# Substitutions in a minibinder against HlyU

An isoleucine on a strand of the target offered a binder two kinds of contact: a branched, nonpolar side chain for packing and an accessible backbone for hydrogen bonding. The target was the transcriptional activator HlyU from Pararhizobium, possibly a single domain of it, and the binder was a helical protein of 73 residues.

Target sequence: MISFLKKMFGGSEGGEPEAKSGGEAAGSENYRDCTIVATPMRADSQWRLAGRITKQIDGETVERAFIRADLFASKDEAASFSLSKGRQIIDQNPALFAPGSNENV

Starting binder sequence: SKRMKIKRIVKELMEIMKKYGMLKNLIDNIDDLGKDPKLTLKSLAPTIEFVISLSKDPKMKKELEKLKKEALS

In silico complex, binder last:
Amino acid sequence: MISFLKKMFGGSEGGEPEAKSGGEAAGSENYRDCTIVATPMRADSQWRLAGRITKQIDGETVERAFIRADLFASKDEAASFSLSKGRQIIDQNPALFAPGSNENV
Amino acid sequence: SKRMKIKRIVKELMEIMKKYGMLKNLIDNIDDLGKDPKLTLKSLAPTIEFVISLSKDPKMKKELEKLKKEALS
């Protein structure tokens, strides 16, 4: 569990402490050429379902964020449901990374 | 009413997201969130902060910070 997160963040150098910028990763998995990262968000005393789905396209990391209304008392529970939602999004959206989708217009 | 204020702020959040070209799927996520009867003004502020964290445009961030303050007021 902790080693999985360490491997996620420390894959470049080893001794990674607890890098937390850009939405704290609370779990991740590879799924159908994508990476799903759970980034549950604290909302008062609860945690909101949220995450990111990334894919390498033409040497660039393309990212799609998602958020839901679901709230959980536990960060780990929110993370688990965020990963499950990420898999559902990938399965239901084959054009998720359509061209132009990583630019602000 | 608080419910009317929540709906207005969600609508304005979505309009800012559209104005700056954020992805339709994310805007639809926010729309669905705004329909949840459990959404409160206090929980709406972290939602706006989530969108701020995804923004790359300082003008967008400024508009969103103003909206977040409105949700907390």

All structures and binding effects described here were computed rather than measured. In the starting complex, that isoleucine, target Ile67, touched binder Asn29 and Phe50, and Asn29 also hydrogen-bonded to its backbone. Binder Leu23, Leu33 and Leu54 rested on the surrounding surface. Each variant was made from the current lead, initially the starting binder, and compared with it.

## L23S

The predicted grip of the L23S variant on the target tightened. In the loop before binder helix 2, Leu23 had rested against target Arg64. Serine instead touched target Glu103 and hydrogen-bonded to the backbone of Asn104, while binder Asn29 gained contact with target Arg68. A small polar side chain probably suited the target's polar C-terminal tail. L23S was carried forward.

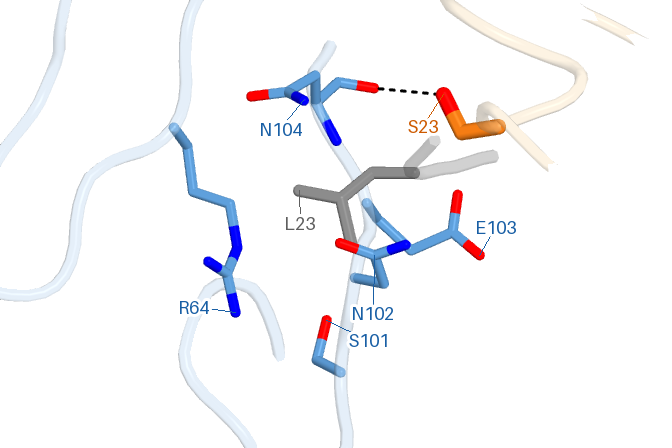
L23S near target Arg64, Glu103 and Asn104, with the old side chain in gray, the new one in orange and target residues in blue. In every panel, a dashed line is a polar contact in that particular model; a bond that most other predictions lack is treated as absent in the text.

## L33P/P46G

With L33P/P46G in place, the binder was predicted to fall far short of the current lead. Leu33 in helix 2 had covered target Arg48, Ile67 and Ala69, whereas Pro46 in helix 3 only grazed target Met41 and Arg42. The variant could not be placed reliably. Proline may have disrupted helix 2 and glycine loosened helix 3, but their effects were not separated.

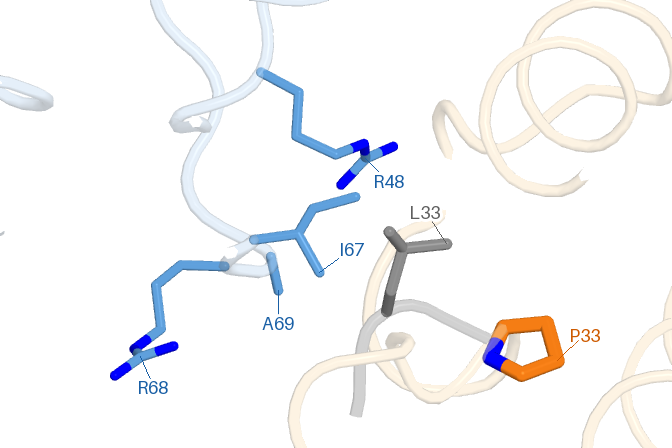
L33P laid onto the earlier design's pose, beside target Arg48, Ile67 and Ala69.

## S23A/L26F

Following S23A/L26F, the target was expected to be bound less well than by the current lead. Binder Ser23 had hydrogen-bonded to the backbone of target Asn104, a residue also touched by Leu26 of binder helix 2. No dependable binding arrangement emerged. Removing the hydroxyl, adding a bulky ring, or both could have been responsible.

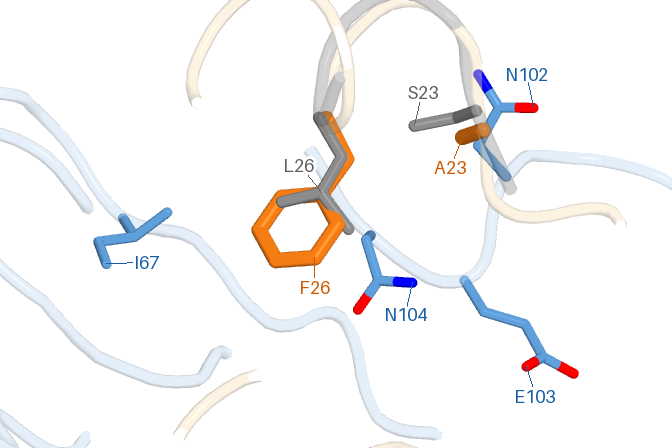
S23A/L26F with target Ile67, Glu103 and Asn104.

## L39P/F50Y

Variant L39P/F50Y had much lower predicted affinity than the current lead. Binder loop residue Leu39 had only brushed target Arg48, but Phe50 in helix 3 lay on target Met41, Ala65, Phe66 and Ile67. The variant's position on the target was uncertain. A tyrosine hydroxyl may have been costly to bury on that nonpolar patch, although proline could also have distorted the loop.

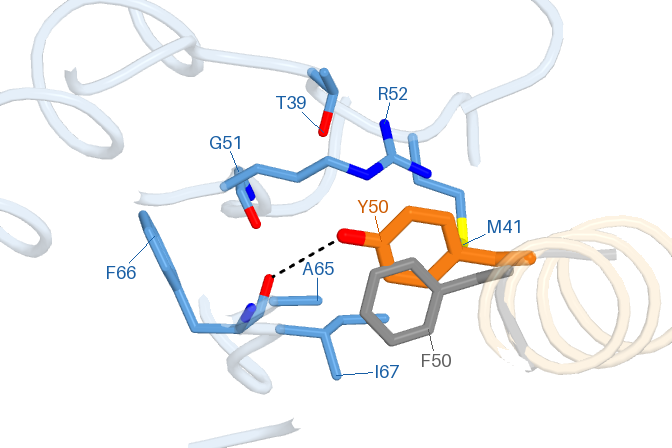
F50Y among target Met41, Ala65, Phe66 and Ile67.

## M22L/N25L

Once the binder acquired M22L/N25L, the modelled complex was far more stable. In helix 2, Asn25 had skimmed target Glu103 and Asn104, whereas Leu25 settled against target Ile89 and Leu96. Binder loop position 22, previously without a steady partner, reached target Val105.

The binder shifted, and its Ser23 left the target's tail. Binder Asn29 exchanged target Arg68 for Phe66 and bonded to the Ile67 backbone, while binder Asp36 met target Ala69. New hydrophobic burial plausibly helped, although neither substitution was tested alone. Both were carried forward.

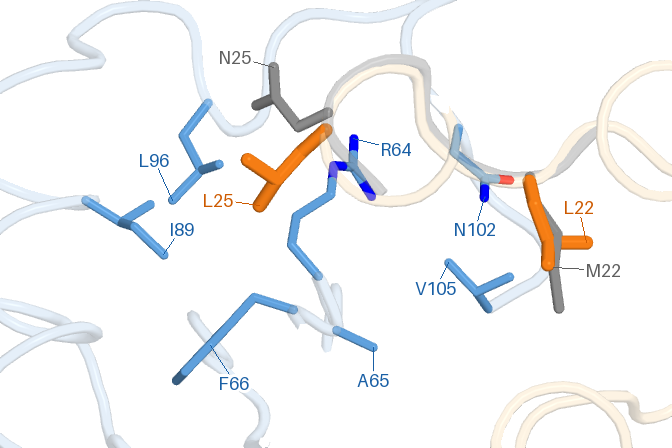
M22L/N25L with the old binder laid onto the new pose, near target Ile89, Leu96 and Val105.

## G21N/T47I

The G21N/T47I variant held the target more tightly in the prediction. In the binder loop, Asn21 lay against target Asn102, which glycine had scarcely reached. In helix 3, Ile47 remained at the fringe of target Met41 and Ile67, much like threonine. Binder Leu33 gained contact with target Ile67, and binder Asp36 left target Ala69. Either the fuller loop contact or the more hydrophobic helix position may have helped. Both substitutions entered the current lead.

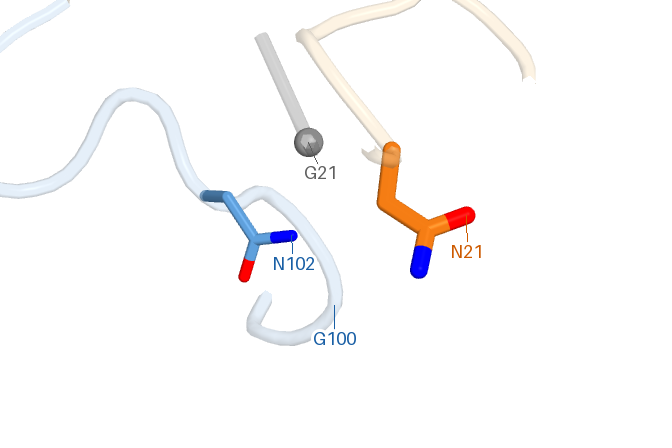
G21N beside target Gly100 and Asn102.

## P46I

With P46I in place, the binder roughly matched the current lead in predicted binding. Proline in helix 3 had grazed target Met41, and isoleucine made similarly faint contact with Met41 and Arg42. The salt bridge from binder Asp32 to target Arg68 disappeared, as did contact between binder Phe50 and target Ile67, without evident net cost. P46I was not retained.

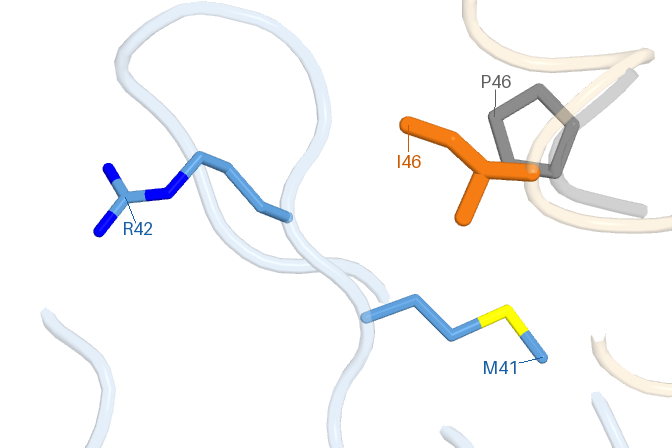
P46I next to target Met41 and Arg42.

## E49L

Following E49L, the target was predicted to be bound about as well as by the current lead. Glu49 in binder helix 3 had both touched and hydrogen-bonded to target Ser21, and leucine kept only the packing. That bond apparently added little, perhaps because water competed for it. The current lead kept Glu49.

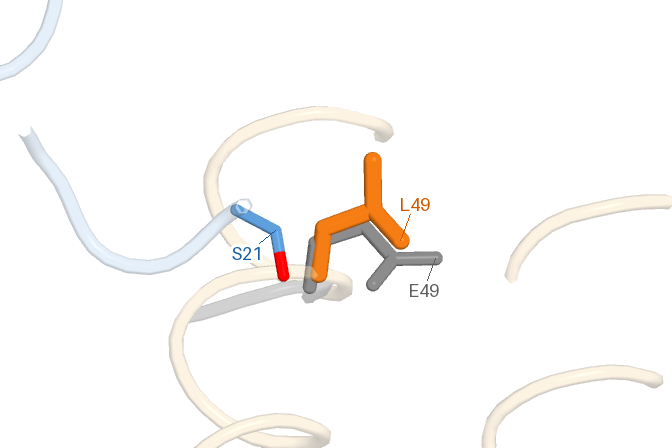
E49L beside target Ser21.

## N29Q/L33Q

The computed affinity of variant N29Q/L33Q was far below that of the current lead. In binder helix 2, Gln29 preserved the contact with target Phe66 and the bond to the Ile67 backbone. Binder Gln33 still touched target Arg68 and formed bonds to the backbone of Ile67 and Ala69. However, both positions stopped packing against Ile67, and binder Leu26 left target Ala65. The added hydrogen bonds, including those from binder Ser23 to the target's tail, seemingly could not replace nonpolar contact.

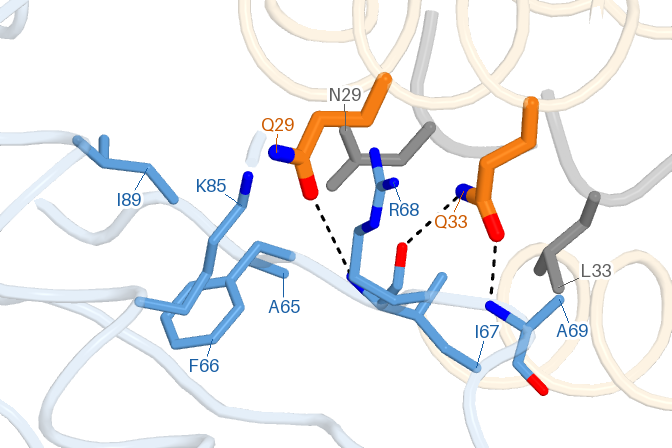
N29Q/L33Q along target Phe66, Ile67, Arg68 and Ala69.

## I47Y

When the binder acquired I47Y, the predicted complex became much less stable. Ile47 in helix 3 had made only glancing contact with target Met41 and Ile67, and the tyrosine variant yielded no trustworthy placement. Because threonine and isoleucine had both been accommodated, the large ring may have lacked room.

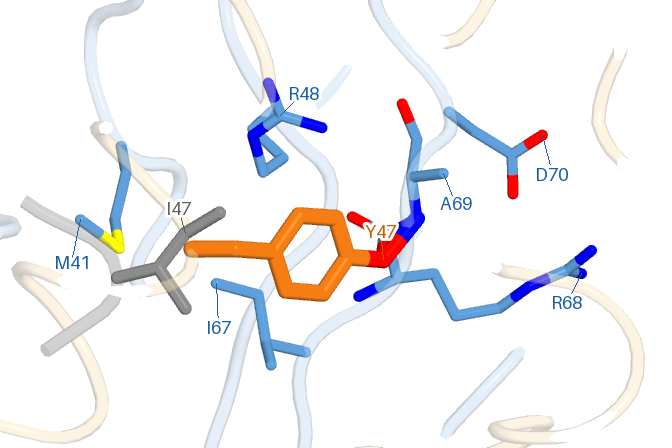
I47Y near target Met41, Arg48 and Ile67.

## F50I/S53Y

The modelled grip of the F50I/S53Y variant loosened sharply. In binder helix 3, Phe50 had spanned target Gly22, Met41, Ala50 and Ile67, while Ser53 hardly reached target Ser21. The new complex was too uncertain for contacts to be assigned. Isoleucine may have underfilled the space left by the ring, or tyrosine may have crowded the interface edge.

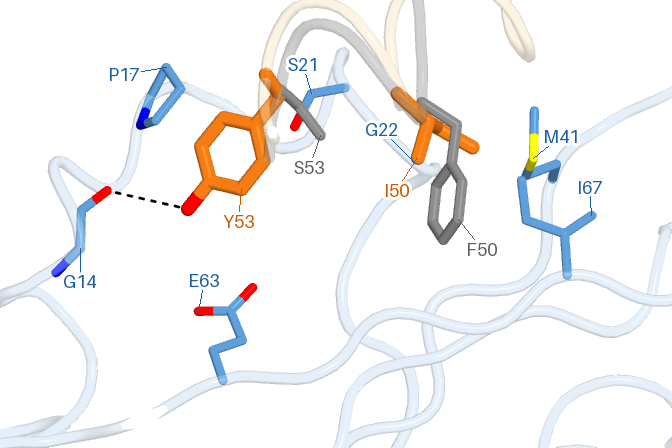
F50I/S53Y with target Ser21, Gly22, Met41 and Ile67.

## L22H/N29F

Carrying L22H/N29F, the binder was predicted to underperform the current lead by a wide margin. Binder loop position 22 had no steady target contact before or after. In helix 2, Phe29 spread across target Phe66, Ile67, Arg68 and Ile89 but could not reproduce asparagine's bond to the Ile67 backbone. Binder Leu25 lost target Ile89, and binder Asp32 lost its salt bridge. The ring may have displaced useful neighbors, though an effect of histidine was not excluded.

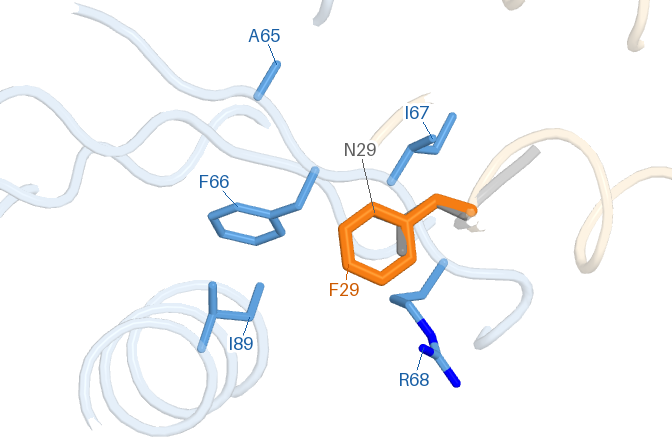
N29F among target Phe66, Ile67, Arg68 and Ile89.

## L25E

After L25E, the target was expected to be bound far more weakly than by the current lead. This helix 2 position left target Ile89 and Leu96 for Val105, probably because a carboxylate was poorly suited to the hydrophobic patch. The binder shifted, losing its bond from Asn29 to target Ile67, its Asp32 salt bridge and its Leu26 contact with target Ala65. New contacts with target Ala43 and Asp44 did not appear to compensate.

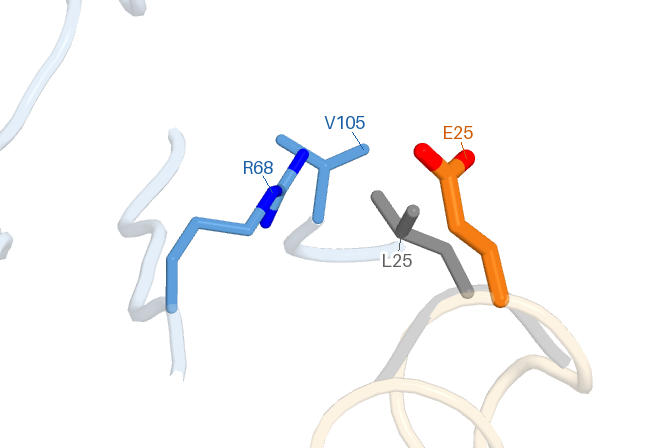
L25E with the old binder laid onto the new pose, near target Arg68 and Val105.

## L25W/I47L

Variant L25W/I47L showed a large drop in predicted affinity from the current lead. Binder Trp25 retained target Ile89 and Leu96, reached Arg64 and Asn93, and hydrogen-bonded to the Ala65 backbone. Binder Leu47 made fuller contact with target Ile67, and polar links formed to target Asp70 and Arg48. Yet binder Asn29 no longer packed against target Ile67, and binder Asp32 lost its salt bridge. The altered shapes may have disturbed the seating of helix 2.

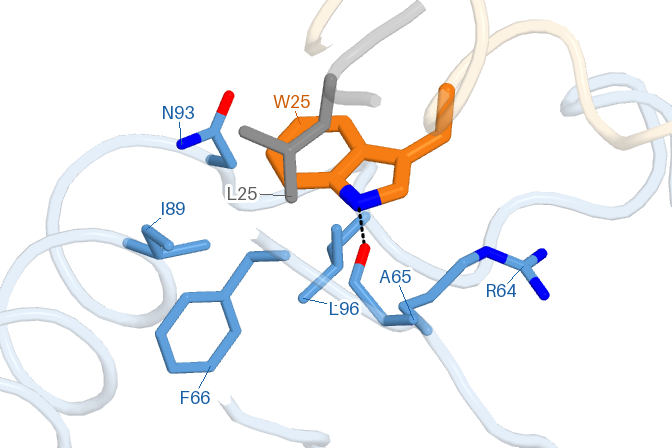
L25W beside target Arg64, Ala65, Ile89, Asn93 and Leu96.

## L26F

Once the binder acquired L26F alone, the computed complex was far less stable. Leu26 in helix 2 had rested on target Ala65, and phenylalanine kept that contact while adding Phe66 and Val105. Binder Asp36 also met target Ala69, and binder Ser43 bonded to target Arg48. These gains did not explain the decline; strain from fitting the ring was one possibility.

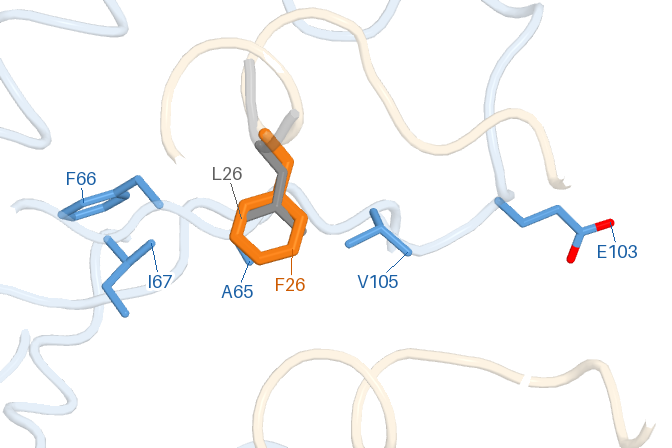
L26F near target Ala65, Phe66 and Val105.

## L22S/L26F

The predicted hold of the L22S/L26F variant weakened greatly. Binder Ser22 touched target Val105 where leucine had lacked a steady partner, and binder Phe26 reached target Ile67 as well as Ala65. The binder moved, so that its Ile27 replaced Leu25 against target Ile89 and its Leu33 left target Ile67. Given its effect alone, L26F could have accounted for the loss, and serine offered no rescue.

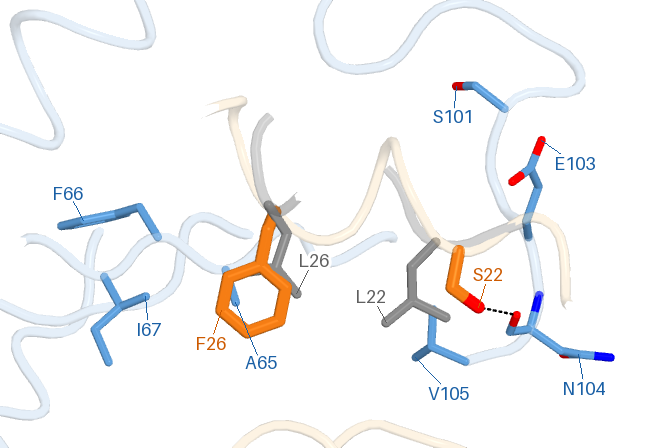
L22S/L26F with target Ala65, Ile67 and Val105.

## L26V/N29V

With L26V/N29V in place, the binder fell far behind the current lead in modelled binding. Binder position 26 moved from target Ala65 to Asn104, and binder Val29 touched target Ile67 and Arg68 without the backbone bond. In the shifted complex, binder Leu25, Asp32 and Leu33 lost target Ile89, Arg68 and Ile67, respectively. Both the missing amide and valine's low helix propensity may have contributed.

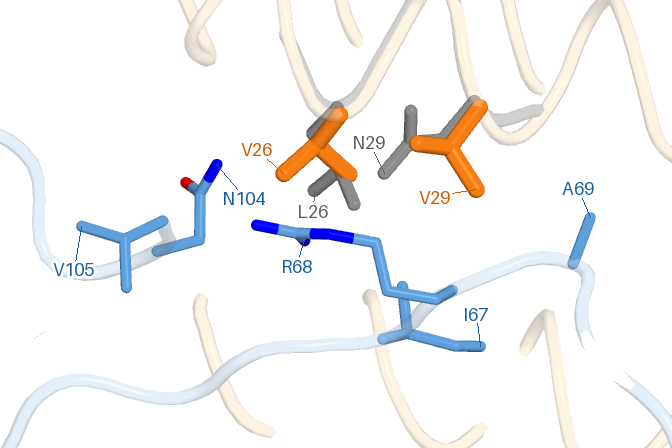
L26V/N29V with the old binder laid onto the new pose, near target Ile67, Arg68 and Asn104.

## L25N/E49Q

Following L25N/E49Q, predicted binding was about equal to that of the current lead. Binder Asn25 gave up target Ile89 and Leu96 and merely skirted Asn104 and Val105. Binder Gln49 left target Ser21, bonded to the backbone of Ala19 and Lys20, and lay against Lys20 and Gly22. The binder shifted, with its Asn29 bonding to the backbone of target Val105 instead of Ile67, and its Thr40 to target Asp44. This alternative polar network may have offset the loss of leucine. The variant was not adopted.

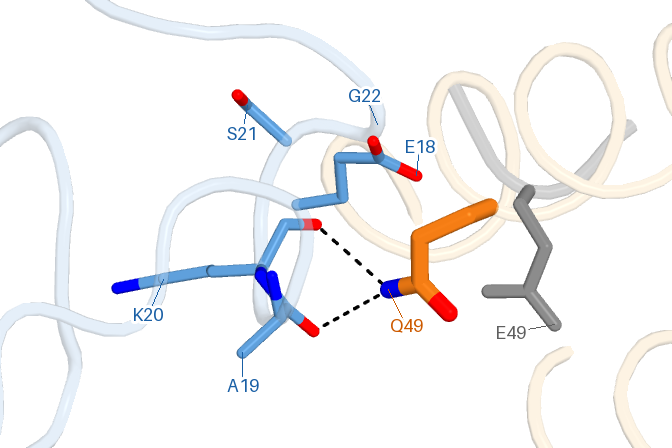
E49Q beside target Ala19, Lys20, Ser21 and Gly22.

## L33F

Variant L33F had lower predicted affinity than the current lead. In binder helix 2, phenylalanine preserved leucine's contacts with target Ile67, Arg68 and Ala69 and added Arg48. Binder Ser53 also bonded to the backbone of target Gly22. The contacts did not account for the loss, although a flat, rigid ring may have fitted less comfortably than leucine.

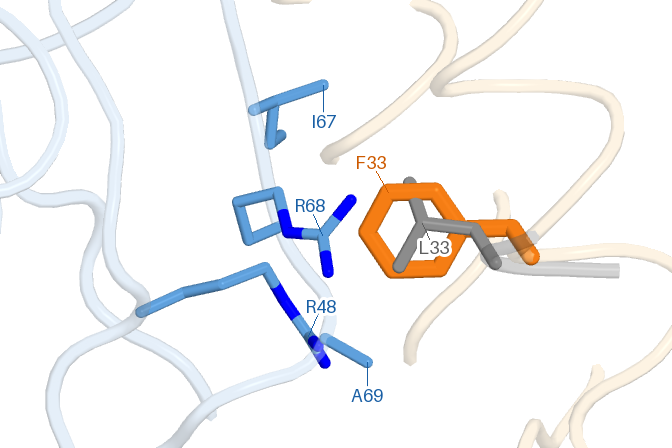
L33F among target Arg48, Ile67, Arg68 and Ala69.

## The resulting design and the target's preferences

The best design overall was the lead established by G21N/T47I. It carried G21N/M22L/L23S/N25L/T47I, was predicted to bind far better than the starting binder, and had a confidently modelled interface.

Final binder sequence: SKRMKIKRIVKELMEIMKKYNLSKLLIDNIDDLGKDPKLTLKSLAPIIEFVISLSKDPKMKKELEKLKKEALS

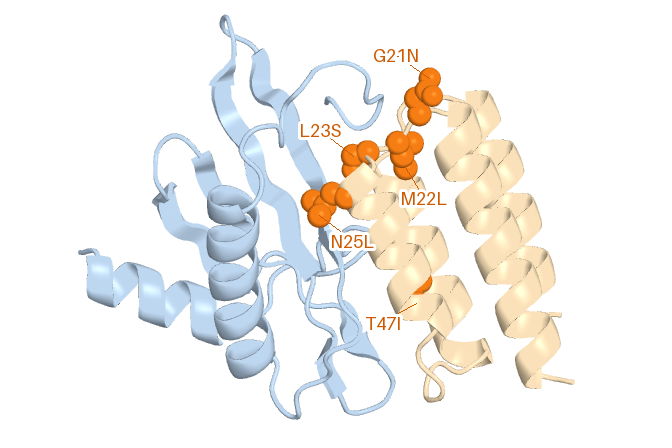
The whole final complex, with the target in pale blue, the binder in pale orange and side chains that differ from the start as orange spheres.

The predictions favored a binder that covered the target strand around Ile67 with nonpolar side chains while hydrogen-bonding to its backbone. On the binder, this meant a short amide at position 29, leucines at 26, 33 and 54, and phenylalanine at 50, although positions 29 and 50 were changed only in pairs and 54 was never varied. Leucine at binder position 25 suited target Ile89 and Leu96, but asparagine did about as well alongside Gln49 in a different pose.

Around this center, binder Tyr20 and Asn21 met target Asn102, and binder Asp32 and Lys42 formed salt bridges with target Arg68 and Asp44, respectively. Binder positions 46 and 49 tolerated isoleucine and leucine, respectively, without benefit.

The predictions disfavored a negative charge at binder position 25 and the aromatic rings tried at 26, 33 and 47, as well as paired substitutions that introduced proline or replaced Asn29 or Phe50. Overall, they favored side chains sized to preserve the fit along the target strand over bulkier ones that simply touched more of the target.